The surface that the binder covers on peptidase M55, from a Chloroflexota bacterium, consists of a β-strand edge, one face of a helix and the neighbouring loops. A structure prediction model supplies every structure and outcome described here; none is measured.

The target, possibly one domain of the full protein: MKILIAADMEGITGVVNWDQVTPGQSEYERFRRIMTGDVNAAVRGCFEAGASEVIVADGHNFANNILIEELDPRARLNCGTPSPFAMVQGIDTGVDGVVFVGYHARAGATDAILNHTWSSKSVMNLWLNDTLTGEIGLNASVAGDFNAPVLMISGDAAACAEAKALLGEVETAVVKRAAGGRHSAT

The starting binder, a 67-residue miniprotein: RRYRLKLRIRVNDEDYEITVELHDDDIIVTIRDDDGVEINPDDFDDLDDEIRDYIDQLRPIIELLRR

This is the structural model for those sequences.
């Protein structure tokens, strides 16, 4: 069983503001380590569940956030931009399932932490075939075209609820919850 | 099979709606301004670079989905 872990940074444990996920800001390097830790927990979980191969795709910003020296050495890392499949780079290699780590809700979501779709400044909404969606729905649709279902998502409550609503049968790990704004509750 | 990506954006305090649609083998790009008026394709080169960047971002995605 070959698993692709598609990692983003905004939905990582402890992330509640843009400074934590923006290169050059004071908290960014600390949260690269935390992101890598969340990814490593997912890598371990995949192998414990019987995966034979795990690919990690770094899907945040320029795709160079994960610390390769701290990543579980059993995983292969897809990093850097541009790539043919962007946030799900590796999906074309015979992947049996996808795990979303550190995801966030779409632009326009309510009660969400750092929700956006591609740009927090310019993008207000995205629809795929009249379904209001974001990166969760779009990336899951690309993976589905390669017969790779999304098995699990981690992120804030809003991201996990969005994934459940769009995908139905998906495991969720809610690592934080907005409380009327960009607050963490978990 | 028909696929449509619709993106609503705000650039320079103006709203735009970009639609990239796959009809069979044809990719059709439509842009509407804040009043819902379709922008003439001949004027796309006069649009802000960020708007053209979104068109360039949407086009490859819809090609992936047609597989």
């Amino acid at each position: 069983m070959k698993i692709l872990i598609a990692a983003d940074m905004e939905g990582i444990t402890g992330v509640v503001n843009w400074d934590q996920v923006t290169p050059g800001q004071s908290e960014y390097e600390r949260f690269r380590r935390i992101m890598t830790g969340d990814v490593n927990a997912a890598v371990r979980g995949c192998f414990e569940a019987g995966a034979s191969e795990v690919i990690v795709a770094d899907g945040h910003n320029f795709a160079n956030n994960i610390l390769i020296e701290e990543l579980d050495p059993r995983a292969r890392l897809n990093c850097g931009t541009p790539s043919p499949f962007a946030m799900v780079q590796g999906i074309d290699t015979g992947v049996d399932g996808v795990v979303f780590v550190g995801y966030h809700a779409r632009a326009g979501a309510t009660d969400a932490i750092l929700n956006h779709t591609w740009s927090s400044k310019s993008v207000m909404n995205l629809w795929l075939n009249d379904t209001l969606t974001g990166e969760i729905g779009l990336n899951a649709s690309v993976a589905g075209d390669f017969n790779a279902p999304v098995l699990m998502i981690s992120g804030d409550a809003a991201a996990c609820a969005e994934a459940k609503a769009l995908l139905g049968e998906v495991e969720t790990a809610v690592v934080k919850r907005a409380a009327g704004g960009r607050h963490s509750a978990t | 099979r028909r696929y449509r990506l619709k993106l609503r954006i705000r650039v320079n305090d103006e709203d735009y709606e970009i639609t990239v649609e796959l009809h069979d083998d044809d990719i059709i790009v439509t842009i509407r301004d804040d009043d819902g008026v379709e922008i003439n394709p001949d004027d796309f080169d006069d649009l802000d670079d960020e708007i053209r960047d979104y068109i360039d971002q949407l086009r490859p995605i819809i090609e992936l989905l047609r597989r």

The binder's first strand pairs with the target's strand, Met124 to Leu128. Its second helix lies across Trp118 and reaches the target helix carrying Leu138, Ser141, Val142, Asp145 and Phe146. Throughout, positions up to 67 belong to the binder and higher numbers to the target. Each step modifies the current lead, the best design so far, and is compared with it.

The first step is Arg2Ser/Leu7Ala/Arg67Tyr. Leu7, in the first strand, packs against Trp118, Val123 and Leu126, while Arg2 grazes Asn129 and the terminal Arg67 rests on Phe146. The variant underperforms badly in silico and is dropped. Ala7 only brushes Asn125 and Leu126, Ser2 still grazes Asn129, and Tyr67 scarcely reaches Asp145. A methyl group cannot fill the space of a leucine, so lost hydrophobic packing is the likeliest cause, although the three substitutions are not separated.

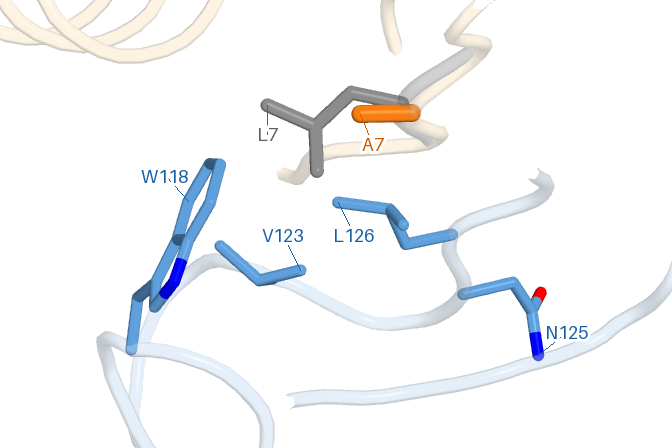
Leu7Ala beside Trp118, Val123, Asn125 and Leu126, with the old side chain in gray, the new one in orange and target residues in blue. In every panel, a dashed line is a polar contact in that particular model; the text goes by what most predictions agree on, which may be fewer bonds.

Next comes Arg8Ala/Asp15Glu. Arg8 pairs through its backbone with Met124 and Asn125, packs on both and on Trp127, and hydrogen-bonds to Asn125 with its side chain. Asp15, in the second strand, lightly touches Met124. The pair is predicted to be harmless but no improvement, and is not kept. Ala8 retains the backbone bonds and the Trp127 contact, and Glu15 packs on Met124. The backbone at position 8 may therefore matter more than the side chain, unless Glu15 offsets a loss.

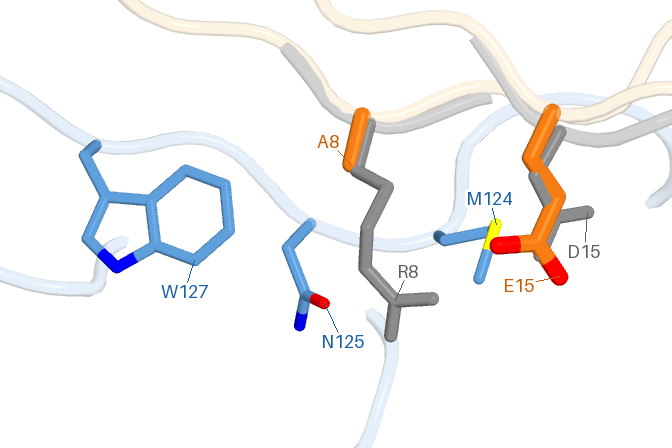
Arg8Ala/Asp15Glu with target residues Met124, Asn125 and Trp127.

Leu65Phe alters a residue near the end of the second helix that packs on Leu128, Ser141 and Val142. This substitution is expected to help, and the variant becomes the current lead. Phe65 lies against Ser141 and Val142. It gains no new packing partner, but its broad ring plausibly covers this largely nonpolar patch more fully.

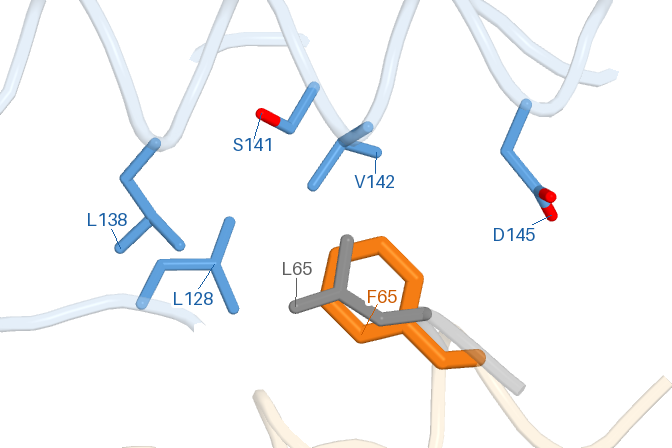
Leu65Phe among Leu128, Leu138, Ser141, Val142 and Asp145.

In the first strand, Lys6 pairs with the backbone of Trp127 and lies against that residue. With Lys6Tyr, the design is less likely to bind, by the model, so lysine stays. Tyr6 keeps both interactions, but Phe65 loses its packing on Ser141 and Val142, and Ile9 its packing on Ser122. The local contacts do not explain the result; the ring may subtly alter how this version of the binder sits.

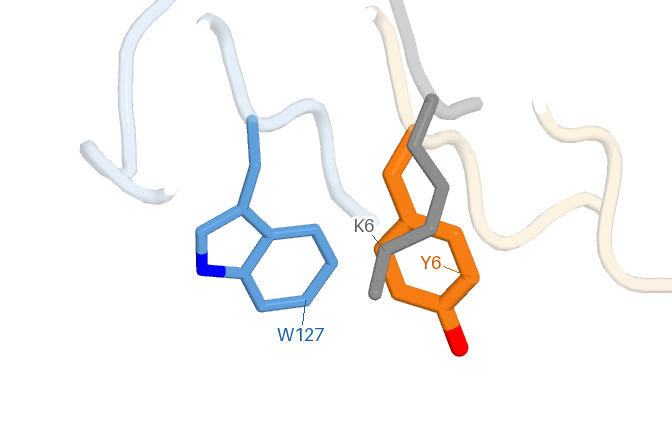
Lys6Tyr next to Trp127.

The following step, Lys6Ile/Pro41Glu/Gln57Arg, combines a different residue opposite Trp127 with changes at Pro41, in the first helix away from the target, and Gln57, which packs on Trp118. It outperforms the current lead in silico, and all three substitutions are carried forward. Ile6 and Arg57 keep their predecessors' contacts, Glu41 makes no lasting contact, and Tyr54 now packs on Trp118. Isoleucine is β-branched and favors strands, which could steady the pairing, but the credit cannot be assigned to any one change.

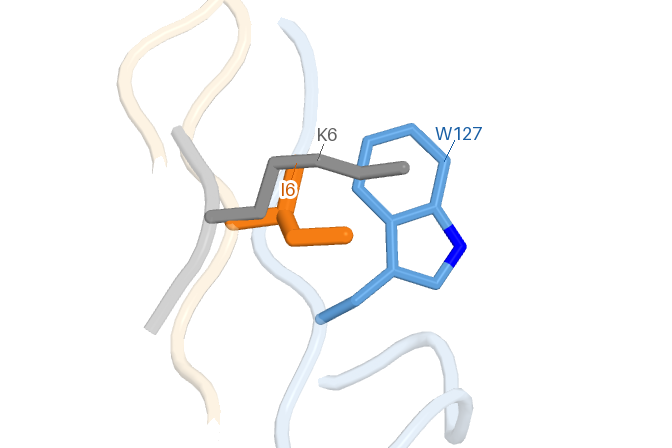
Lys6Ile next to Trp127.

Arg67His replaces the terminal residue, which in the current lead forms a salt bridge with Asp145. The change is predicted to be neutral and is not adopted. His67 has no persistent contact with the target, suggesting that an ion pair at a mobile chain end contributes little.

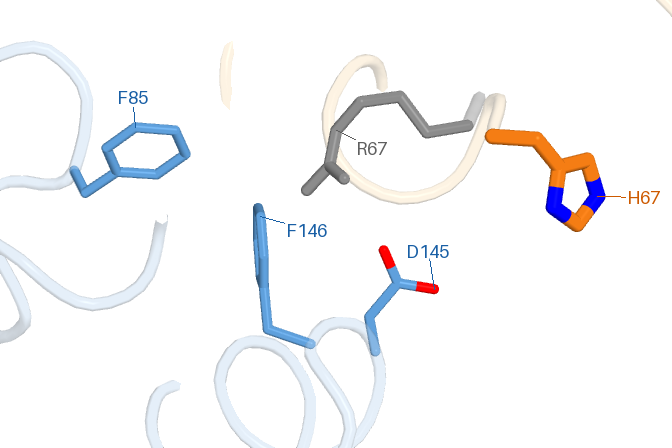
Arg67His with Phe85, Asp145 and Phe146.

Tyr3Thr/Asp15Ile changes one residue in each of the first two strands. Tyr3 grazes Asn129, and Asp15 by now packs on Met124. The result is more likely to bind, by the model, and becomes the current lead. Thr3 lightly touches Leu128 and Asn129, Ile15 packs on Met124, and Phe65 adds a contact with Leu138. A nonpolar side chain should suit methionine better than a carboxylate does, and both new residues favor strands, though their effects cannot be told apart.

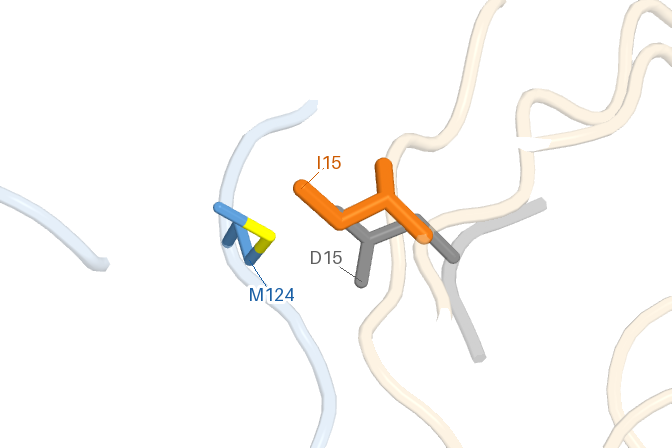
Asp15Ile beside Met124.

Thr3Leu/Leu7Arg/Leu64Phe involves the lightly engaged Thr3, Leu7 in its site among Trp118, Val123 and Leu126, and Leu64, which packs on Phe85 and Val142. The combination is expected to hurt severely and is discarded. The model cannot place the variant on the target with confidence, so no new contacts can be described. Forcing a long, charged side chain into the hydrophobic site at position 7 is a likely cause, though the other substitutions may contribute.

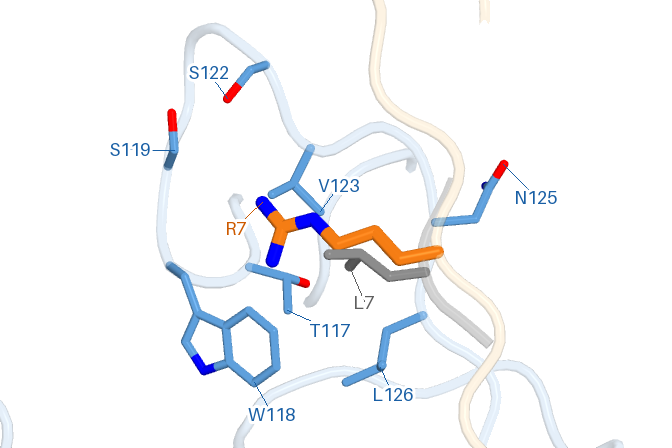
Leu7Arg, with the variant laid onto the earlier design's pose, near Trp118, Val123, Leu126 and neighbouring residues.

Arg2Met/Ile6Tyr acts on Arg2, which skims Asn129, and Ile6, the partner of Trp127. In silico it performs on a par with the current lead, which is retained. Met2 packs on Leu128 and Tyr6 preserves the Trp127 interactions, while Thr3 gains hydrogen bonds to Asn129 and Phe65 loses Leu128 and Leu138. Gains near the amino terminus may balance the losses. Since tyrosine was predicted to be harmful here earlier, its effect appears to depend on the surrounding sequence.

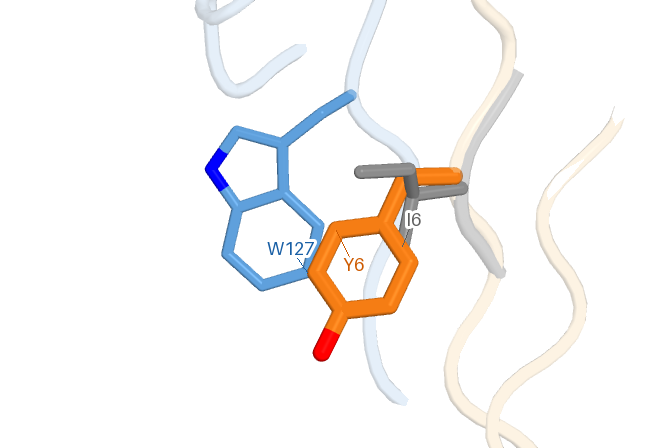
Ile6Tyr next to Trp127.

The next step is Thr3Ser/Arg8Pro/Phe65Arg. Thr3 sits at the margin, Arg8 pairs with Met124 and Asn125, and Phe65 packs on Leu128, Leu138, Ser141 and Val142. These substitutions are predicted to be very harmful, and none is kept. Ser3 behaves much like threonine, but Pro8, which has no amide hydrogen, loses the backbone bond to Asn125 that alanine preserved. Arg65 gives up the hydrophobic packing for a hydrogen bond to Ser141 and a salt bridge with Asp145. Either the interrupted pairing or the uncovered patch could account for the decline.

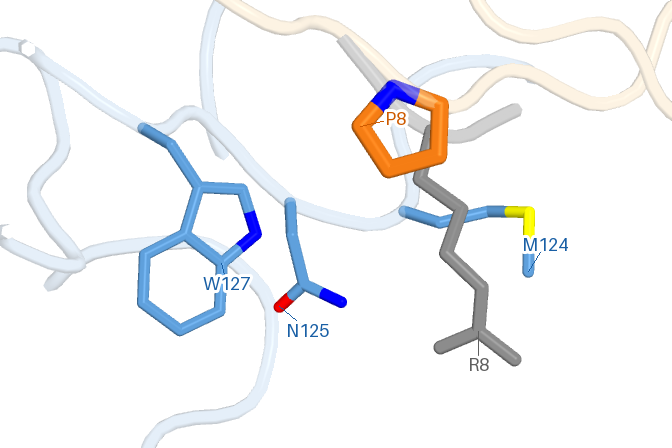
Arg8Pro opposite Met124, Asn125 and Trp127.

Ile9, in the first strand, packs on Ser122 and Val123. Ile9Leu is expected neither to help nor to hurt, so isoleucine remains. Leu9 keeps both contacts, while Tyr54 trades its interactions with Ser122 for packing on Trp118. The site seems to accept either shape of aliphatic side chain.

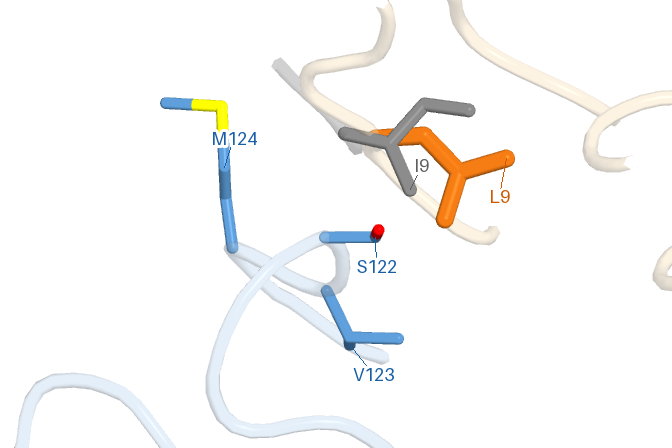
Ile9Leu with Ser122, Val123 and Met124.

Arg57Thr shortens a helix residue that lies against Trp118. The design is about as likely to bind, by the model, and the current lead stands. Thr57 still packs on Trp118, as glutamine and arginine do, so neither length nor positive charge seems necessary here.

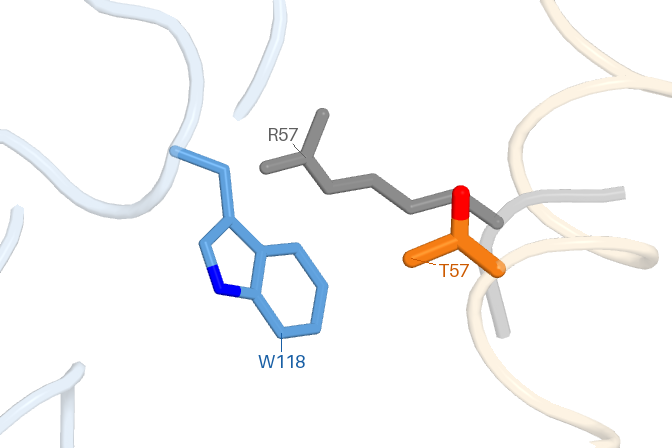
Arg57Thr beside Trp118.

Arg1Lys/Arg4Tyr/Ile61Tyr replaces Arg1, which forms a salt bridge with Asp145; Arg4, which has backbone bonds to Asn129 and a salt bridge with Asp130; and Ile61, which packs on Trp118 and Leu138. The set is predicted to make little difference and is not carried forward. Lys1 has no stable contact, Tyr4 keeps the backbone bonds and hydrogen-bonds to Asp130, and Tyr61 extends its packing to Val142. The salt bridges appear dispensable, and position 61 seems to have room for a ring, although opposing effects could cancel.

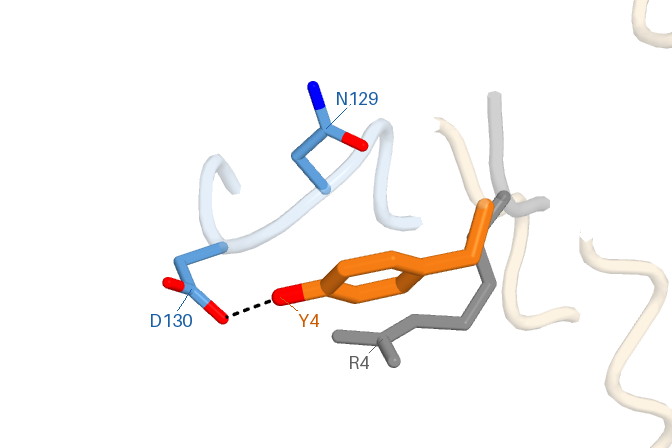
Arg4Tyr with Asn129 and Asp130.

Arg4Glu reverses the charge of the residue that pairs with Asp130. The variant matches the current lead in silico without displacing it. Glu4 places a negative charge close to Asp130, yet its backbone bonds to Asn129 persist. The main chain probably does the useful work here, with water perhaps screening the charges.

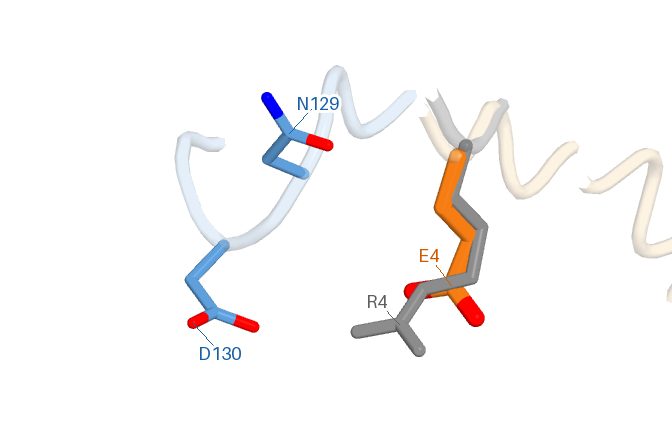
Arg4Glu with Asn129 and Asp130.

Asn12Glu falls in a binder loop that makes no lasting contact with the target. It is predicted to be harmless, with no benefit, and is left out. Glu12 likewise stays clear of the target, which probably explains the indifference.

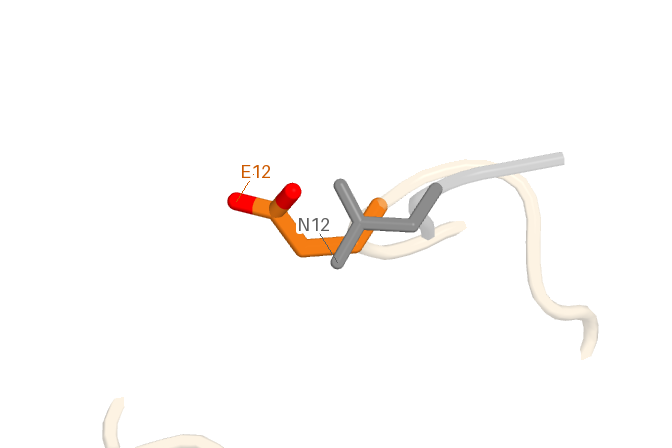
Asn12Glu, with no target residue close enough to be drawn.

Ile9Lys/Tyr54Arg/Phe65Ala changes Ile9 and Tyr54, which both pack on Ser122 and Val123, and Phe65, which covers the patch between Leu128 and the target helix. Tyr54 also hydrogen-bonds to Ser122. The variant underperforms by a wide margin in silico and is set aside. The binder shifts on the target: Lys9 packs only on Ser122, Arg54 moves to Trp118, and Ala65 merely grazes Asp145. The unchanged Leu5 loses Leu128, and Leu7 loses Trp118 and Val123. Removing hydrophobic bulk at both ends of the interface probably unseats the binder, though no single substitution can be blamed.

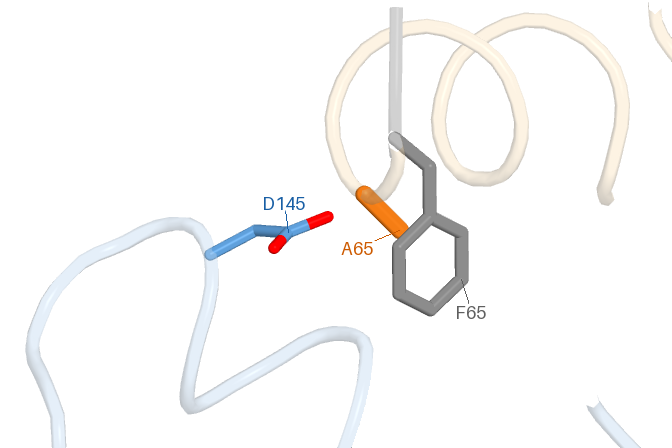
Phe65Ala near Asp145, with the old binder laid onto the new pose.

The best design overall carries Tyr3Thr/Lys6Ile/Asp15Ile/Pro41Glu/Gln57Arg/Leu65Phe. It far outperforms the starting binder in silico, and its interface is modelled with confidence.

Its sequence is: RRTRLILRIRVNDEIYEITVELHDDDIIVTIRDDDGVEINEDDFDDLDDEIRDYIDRLRPIIELFRR

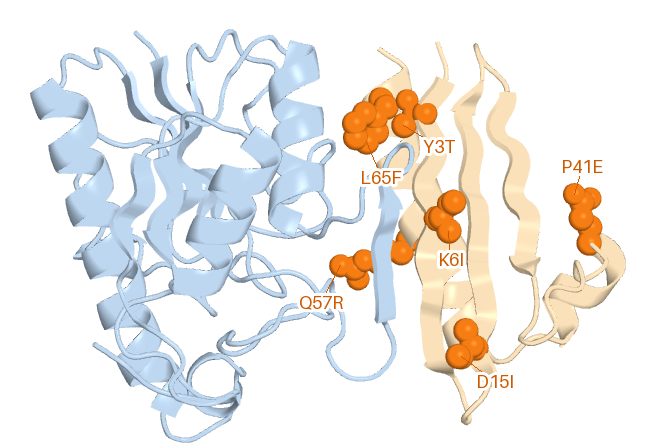
The final complex, with the target in pale blue, the binder in pale orange and the side chains that differ from the start as orange spheres.

For this target, the predictions favor a binder strand whose backbone at positions 4, 6, 8 and 10 pairs with the target from Asn129 to Ser122, backed by hydrophobic packing. They favor leucine at 7 against Trp118, Val123 and Leu126, isoleucine or leucine at 9, and phenylalanine at 65 over Leu128 and the target helix, the only gain traced to a single substitution. Leu5, Tyr54, Leu58, Ile61 and Leu64 complete the modelled packing. Isoleucines at 6 and 15, facing Trp127 and Met124, occur in the improved designs, whereas tyrosine at 6 brings no predicted benefit.

Side chains at 4, 12, 57 and 67 can vary with little predicted effect, and salt bridges to Asp130 and Asp145 appear to add little. The predictions weigh against proline within the paired strand, alanine or arginine at 7 or 65, and positive charges at 9 and 54, although each of these was tested only alongside other substitutions.